Nanobody variants against a Pseudomonadota thioredoxin

Target, thiol reductase thioredoxin from Pseudomonadota: MTMPDSVIPERSELDDSQGPTVVEFGTPWCGYCKAAQPLIDEVIGQASGVWHVRVEDGKGKRLGRSYQVRLWPTLIFLKDGQEQARCVRPESRQALETALERILHNDS

Starting nanobody binder, numbered sequentially along its chain: QVQLQESGGGLVQAGGSLRLSCTTSGFSVSRAHLSWFRQAPGEEREFVGRINPFPPSPRYADSVKGRFTISRDNAKNTFYLQMNSLKTEDTAVYYCAALEQGSFEPYWGQGTQVTVSS

Co-folded model of the target and the binder:
């Protein structure tokens, strides 16, 4: 049976991804998500070359469960499909910048 | 305003080919998940395929693998569904959809009818 899908990627698509990806779990009505929005936009939204996927999470949503997401917002920092860091309810630029640097490194 | 408009649908004989286009405005296709869905009368909307923005690695439903190909043209802000070896079972309204970075909700086109006759 073909299940109706959202247009978001499945876990396997994220596992197979290449390069730096940030997957953000939350909801449009979550107070913590709204409060963190300006900081996330400033740090993650300004980063060039980063695939930023914002995913609605909640009851019946399996992608967040596969990453063991328990609080919103949670940002999962992937490099080549592998989690290098995560931020839960980020409150500082430094927390986001540190996690982002874990997936943006190059040969040096 | 974001807009998605499908085109290229029509009547085609089984075994034939058809290319659907989804012309978009108001966002960049290079930064969005781009999907095709279809819905036959009395059935649920069915996933056909998706191309993710980075890297642009397409995914397809088992029922269309090897026959359908998704591609995009960033300069024209358009993406496509090439349908080959069409079967009568492919008859449906085809919808394009896009999930833009920073959005929780996708944008949908209005649909284009594809009818495959035997």

All structures and binding outcomes here are computed predictions, and none has been measured.

1. What follows from Phe104His, when this binder CDR3 ring rests against target Gly26, Thr27, Pro28, Arg54, Val55 and Glu56? Predicted binding is weaker than for the starting design, which remains the reference. The variant cannot be placed reliably on the target, but a smaller, more polar ring plausibly covers this patch less well.

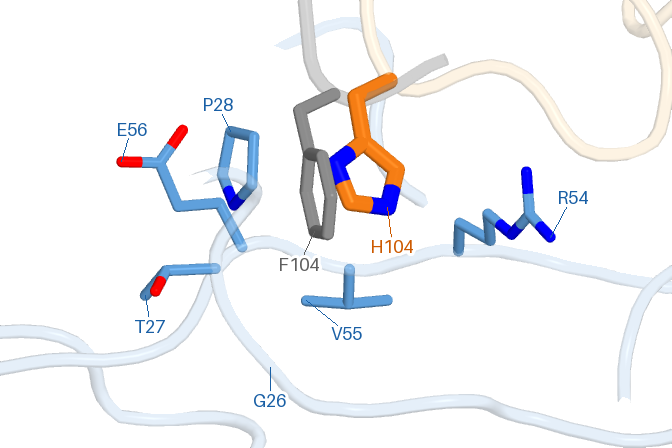
Phe104His beside target Gly26, Pro28, Arg54 and Glu56, with the old side chain gray, the new one orange and target residues blue. Dashes in these pictures mark polar contacts in a single prediction; the description keeps to bonds found in a majority of the models.

2. How does Asn52Arg + Phe104Lys fare, changing that same ring and a CDR2 asparagine that hydrogen-bonds to target Glu13 and touches target Trp51? The result is a predicted loss. With no trustworthy model of the complex, crowding by arginine and the missing aromatic face are only possible causes.

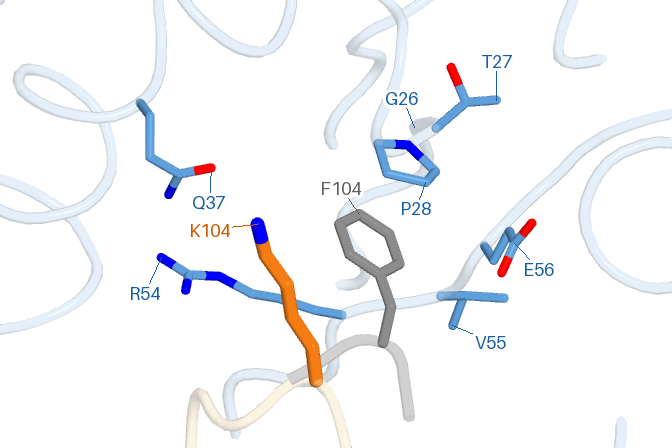
Phe104Lys with target Pro28, Gln37, Arg54 and Glu56.

3. Binder Arg59 lies against target Glu13, and binder Gln101 against target His52. What if they change along with the previous two positions, in Asn52Ser + Arg59Gln + Gln101Tyr + Phe104Met? Predicted binding is far weaker. The binder's placement is uncertain, and disturbing CDR2 and CDR3 together may remove too much support.

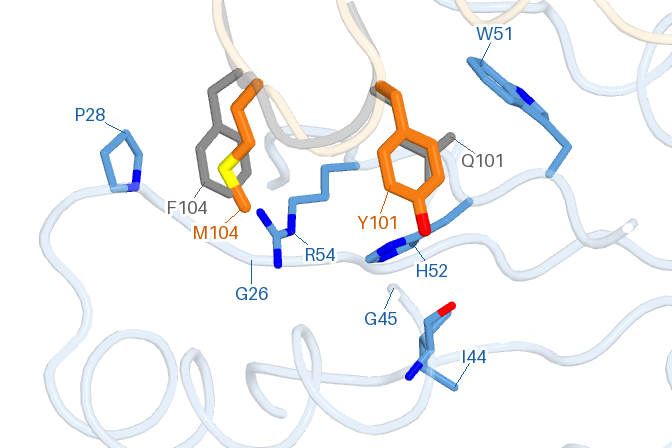
Phe104Met and Gln101Tyr near target Pro28, Trp51, His52 and Arg54.

4. What does Arg31Leu + Leu99Phe do, given that binder Arg31 has no steady partner and binder Leu99 touches target Val7 and Ile8? It brings a predicted gain, and this variant becomes the reference. The new leucine reaches target Gly49, while the phenylalanine keeps its predecessor's partners. Added nonpolar contact may explain the gain, though neither edit can be credited alone.

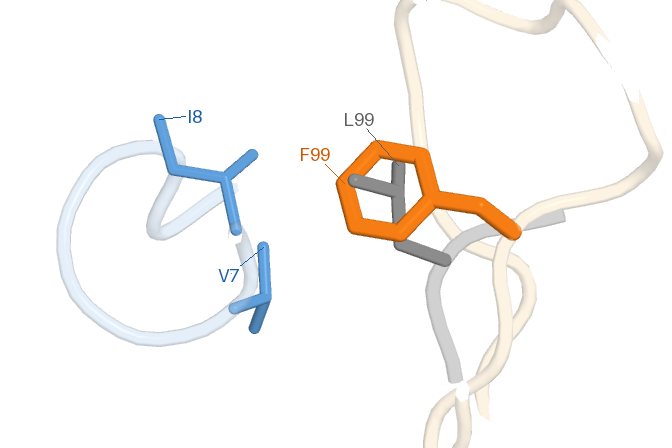
Leu99Phe beside target Val7 and Ile8.

5. In CDR1, binder His33 hydrogen-bonds to the target's Val7 backbone and touches its Pro9 and Trp51. What is the effect of His33Leu? Predicted binding weakens. Leucine meets target Val7 and Pro9 without the hydrogen bond or the Trp51 contact, and binder Arg59 loses a bond to target Ser12. The branched side chain may fit awkwardly and shift its neighbors.

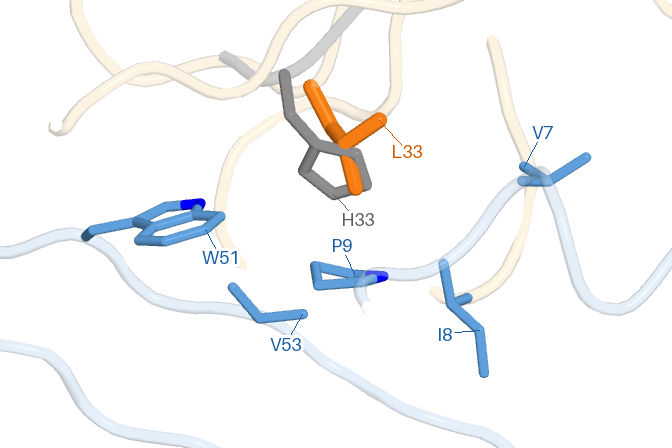
His33Leu among target Val7, Pro9, Trp51 and Val53.

6. What comes of Asn52Trp + Pro55Arg, replacing the asparagine at target Glu13 and Trp51 and a proline resting on target Ser17? The predicted loss is large. Tryptophan keeps the asparagine's partners and adds target Pro9, but arginine finds no lasting contact. Binder His33 leaves target Pro9 and binder Phe99 leaves target Ile8, suggesting that the added bulk displaces nearby residues.

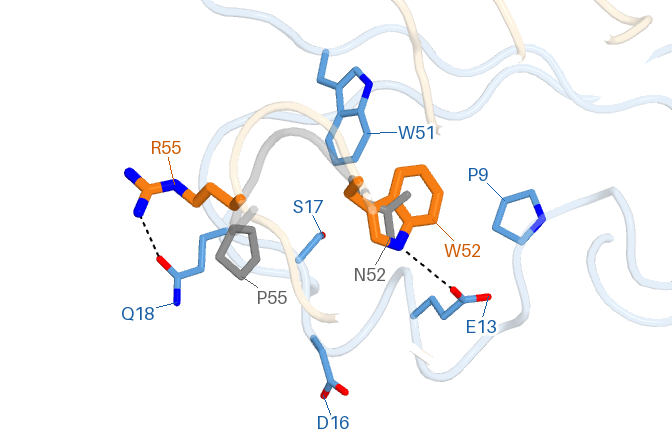
Asn52Trp + Pro55Arg with target Pro9, Glu13, Ser17 and Trp51.

7. Binder Phe104 still covers the patch around target Pro28, and binder Pro106 touches target Val7. How does Phe104Met + Pro106Thr compare? Its predicted binding is weaker. Threonine retains target Val7, while methionine keeps target Gly26, Arg54 and Glu56 but misses Thr27, Pro28 and Val55. A flexible chain probably substitutes poorly for a flat ring, although the proline edit may contribute.

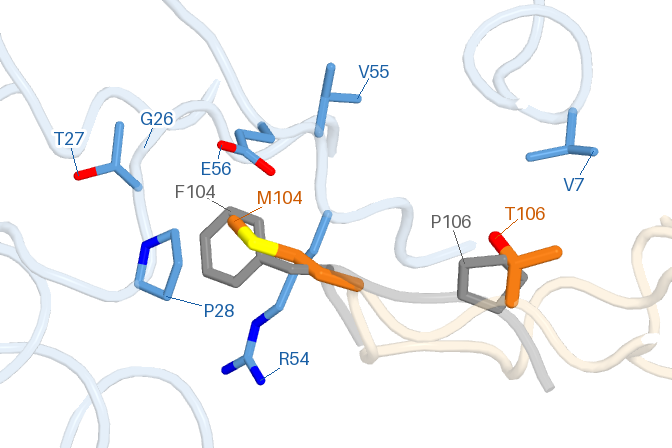
Phe104Met + Pro106Thr near target Val7, Gly26, Pro28 and Arg54.

8. Binder Leu31 touches target Gly49, and binder His33 bonds to target Val7. Binder Gln101 bonds to the target's Val50 backbone, while the backbone of binder Gly102 bonds to target His52 and Arg54. What happens with Leu31Val + His33Arg + Gln101His + Gly102Trp? A predicted loss follows. The new arginine forms a salt bridge with target Glu13, but the bonds to target Val50 and His52 disappear, and binder Arg50 and Arg59 lose contacts. Arginines may be competing near target Glu13 while CDR3 pairs less well with the target backbone.

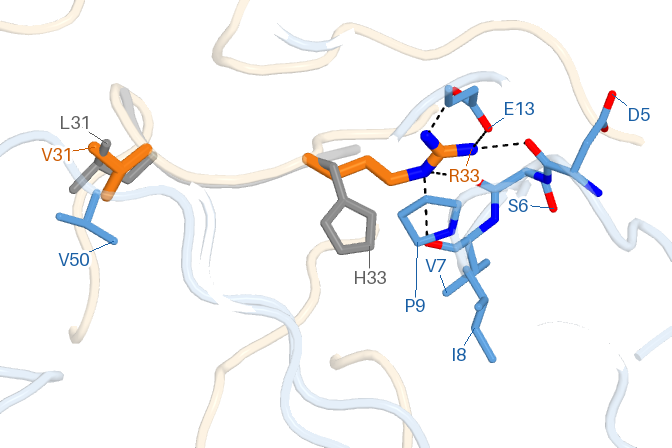
His33Arg and Leu31Val with target Ser6, Val7, Glu13 and Val50.

9. What does Phe104Trp do where the binder's ring spans target Gly26 to Pro28 and Arg54 to Glu56? Predicted binding is far stronger, making this variant the reference. Tryptophan touches the same residues, so its broader ring system probably covers them more fully. Elsewhere, binder Phe54 gains target Gly19 and Pro20, and binder Pro55 trades contact with target Ser17 for a backbone hydrogen bond with target Gln18.

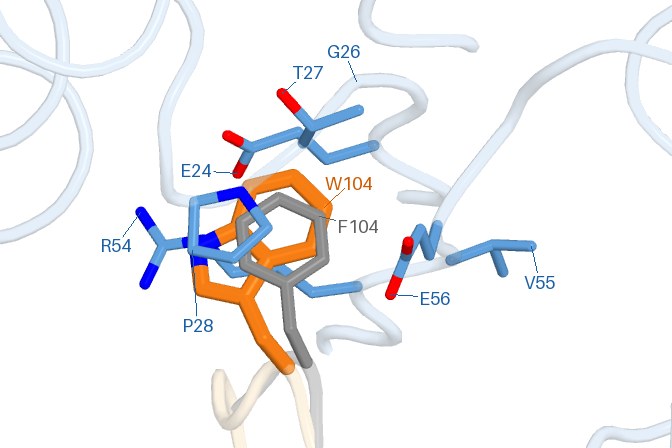
Phe104Trp beside target Glu24, Gly26, Pro28, Arg54 and Glu56.

10. Binder Arg50 forms a salt bridge with target Glu13 and bonds to the target backbone at Ser6 and Ile8. Binder Phe54 covers target Gln18 to Pro20 and Trp51. What results from Arg50Met + Asn52His + Phe54His + Gln101Val? Predicted binding drops sharply. Binder His52 still bonds to target Glu13, but methionine merely touches target Val7, binder His54 has only a backbone bond with target Gln18, and valine loses the glutamine's bond to target Val50. Losing polar anchors and ring packing together is the likely cause.

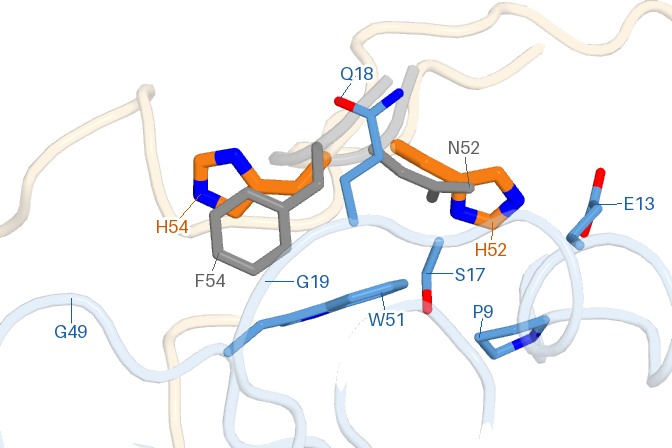
Phe54His and Asn52His near target Glu13, Gln18 and Trp51.

11. What about Arg50Lys + Asn52Gly + Phe54Tyr + Phe99Thr, which alters the same CDR2 positions and the ring on target Val7 and Ile8? This variant shows a predicted loss. Lysine preserves the salt bridge and tyrosine the ring contacts, but lysine misses target Ser6 and glycine only grazes target Glu13. Threonine exchanges packing for a bond to the target's Val7 backbone. New hydrogen bonds apparently fail to repay the contacts given up.

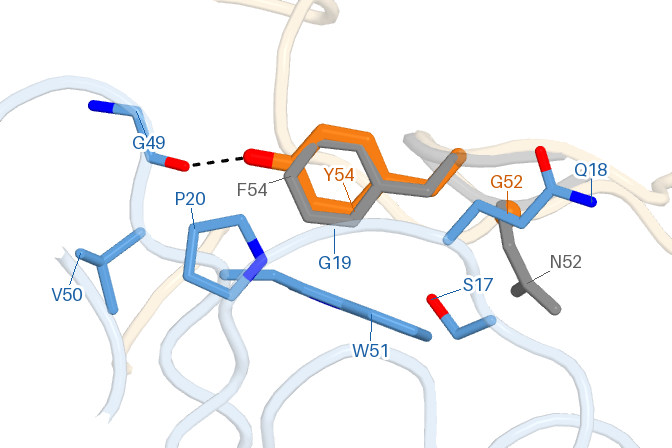
Phe54Tyr and Asn52Gly with target Gln18, Pro20, Gly49 and Trp51.

12. Binder Arg59 now bonds to target Ser12 and forms a salt bridge with target Asp16, binder Pro55 pairs with target Gln18, and binder Ser103 skims target Arg54. How does Asn52Lys + Pro55Met + Arg59Trp + Ser103Ala perform? Predicted binding is much weaker. Lysine makes a salt bridge with target Glu13 and alanine changes little, but methionine loses the backbone bond and tryptophan only leans on target Glu13 and Asp16. This acidic stretch probably suits arginine's charge better, though no edit is isolated.

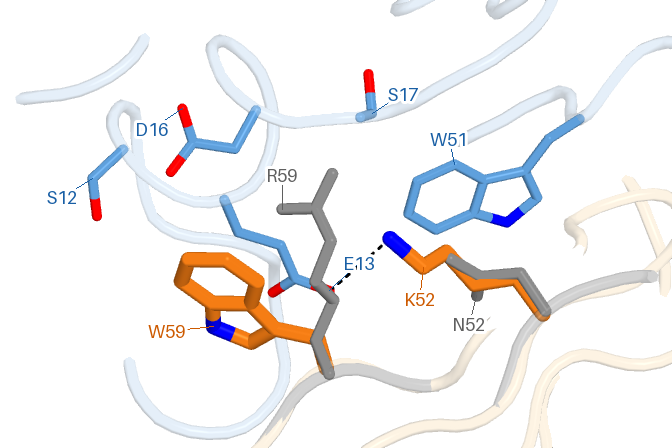
Arg59Trp and Asn52Lys near target Ser12, Glu13 and Asp16, with the old binder laid onto the new pose.

13. What follows Phe54Val + Gly102Tyr, replacing the ring over target Gln18 to Pro20 and the glycine bonded to target His52 and Arg54? There is a large predicted loss. Valine keeps target Trp51 and makes a backbone bond with target Gln18, but misses Gly19 and Pro20. Tyrosine touches target Asp41 and lacks the glycine's bonds. Its bulk may prevent the close approach that backbone pairing requires.

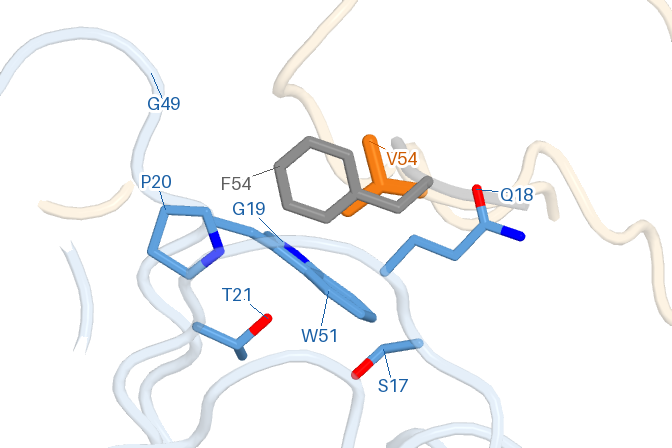
Phe54Val beside target Gln18, Gly19, Pro20 and Trp51.

14. Binder Pro56 sits against target Asp16 and Gln18, while binder Trp104 spans the patch around target Pro28. Where does Pro56Lys + Trp104Val lead? It leads to far weaker predicted binding. Lysine has no stable partner, and valine reaches only target Arg54. Uncovering the patch probably matters, in keeping with the other edits at binder position 104, but the lysine may share the blame.

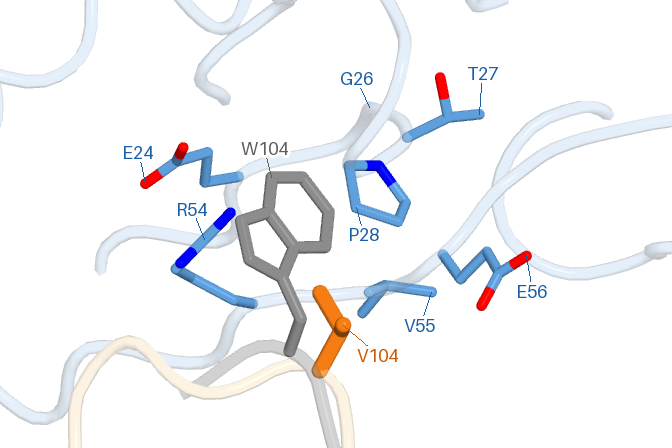
Trp104Val with target Gly26, Pro28, Arg54 and Glu56.

15. How does the binder respond to Arg50Asn + Gly102Ala, at the arginine holding target Ser6, Ile8 and Glu13 and the glycine paired with target His52? Predicted binding falls steeply. No dependable pose emerges, so any explanation rests on chemistry. Asparagine is short and cannot form a salt bridge, and even a methyl group might hinder the backbone pairing.

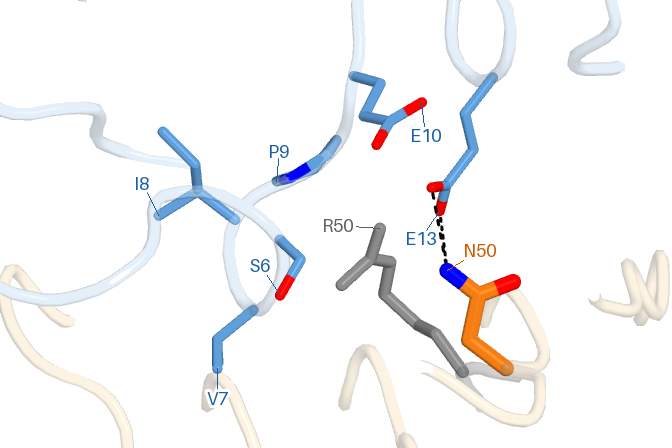
Arg50Asn near target Ser6, Ile8 and Glu13.

16. Binder His33 meets target Pro9 and Trp51, and binder Pro55 pairs with target Gln18. Binder Phe99 lies on target Val7 and Ile8, and binder Pro106 brushes target Met3. What does His33Ala + Pro55Ala + Phe99Leu + Pro106Ala yield? Predicted binding is stronger, and the variant becomes the reference. Binder Ala106 rests on target Val7, while the other new residues make only glancing contact. Binder Phe54 and Arg59 gain bonds to the target backbone at Gln18 and Ser12, respectively. Smaller side chains may let the loops settle, but the contacts do not clearly explain the gain.

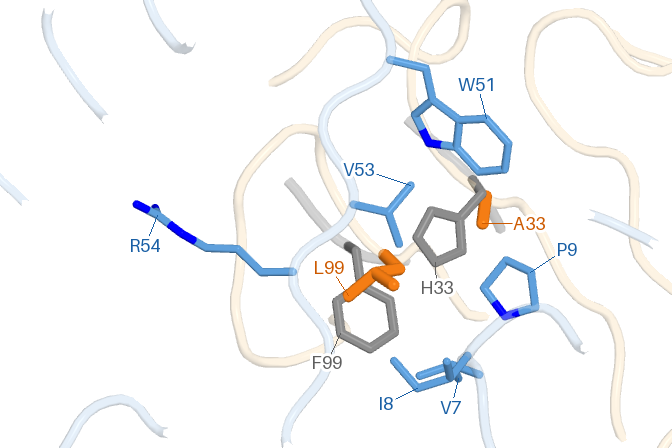
His33Ala and Phe99Leu among target Val7, Ile8, Pro9 and Trp51.

Variant 16 is the best overall, with far stronger predicted binding than the start. It carries Arg31Leu + His33Ala + Pro55Ala + Phe104Trp + Pro106Ala, with binder position 99 back to leucine.

Its sequence: QVQLQESGGGLVQAGGSLRLSCTTSGFSVSLAALSWFRQAPGEEREFVGRINPFAPSPRYADSVKGRFTISRDNAKNTFYLQMNSLKTEDTAVYYCAALEQGSWEAYWGQGTQVTVSS

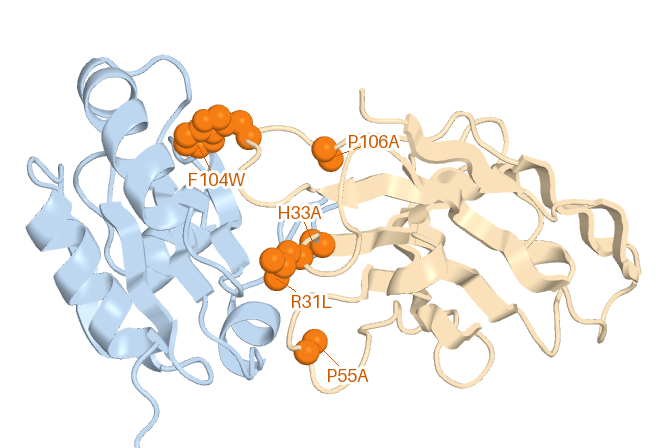
The whole final complex, with the target pale blue, the binder pale orange and side chains that differ from the start as orange spheres.

The predictions most clearly favor a broad aromatic side chain at binder position 104, over target Gly26 to Pro28 and Arg54 to Glu56, with tryptophan the best tried. On the evidence of combined edits, they also favor binder Arg50 and Arg59 facing acidic target Glu13 and Asp16, a compact, polar Asn52 in the binder, and binder Phe54 against target Gln18 to Pro20 and Trp51. Binder Gln101 and Gly102 supply hydrogen bonds along the target backbone at Val50 and His52.

Leucine at binder positions 31 and 99 and alanine at 33, 55 and 106 suit the best design, though their separate contributions are unknown. The predictions disfavor a smaller or nonaromatic residue at binder position 104 and leucine at 33. Less certainly, they argue against removing the charge at 50 or 59, adding bulk at 52, shrinking the ring at 54, or giving 102 a side chain.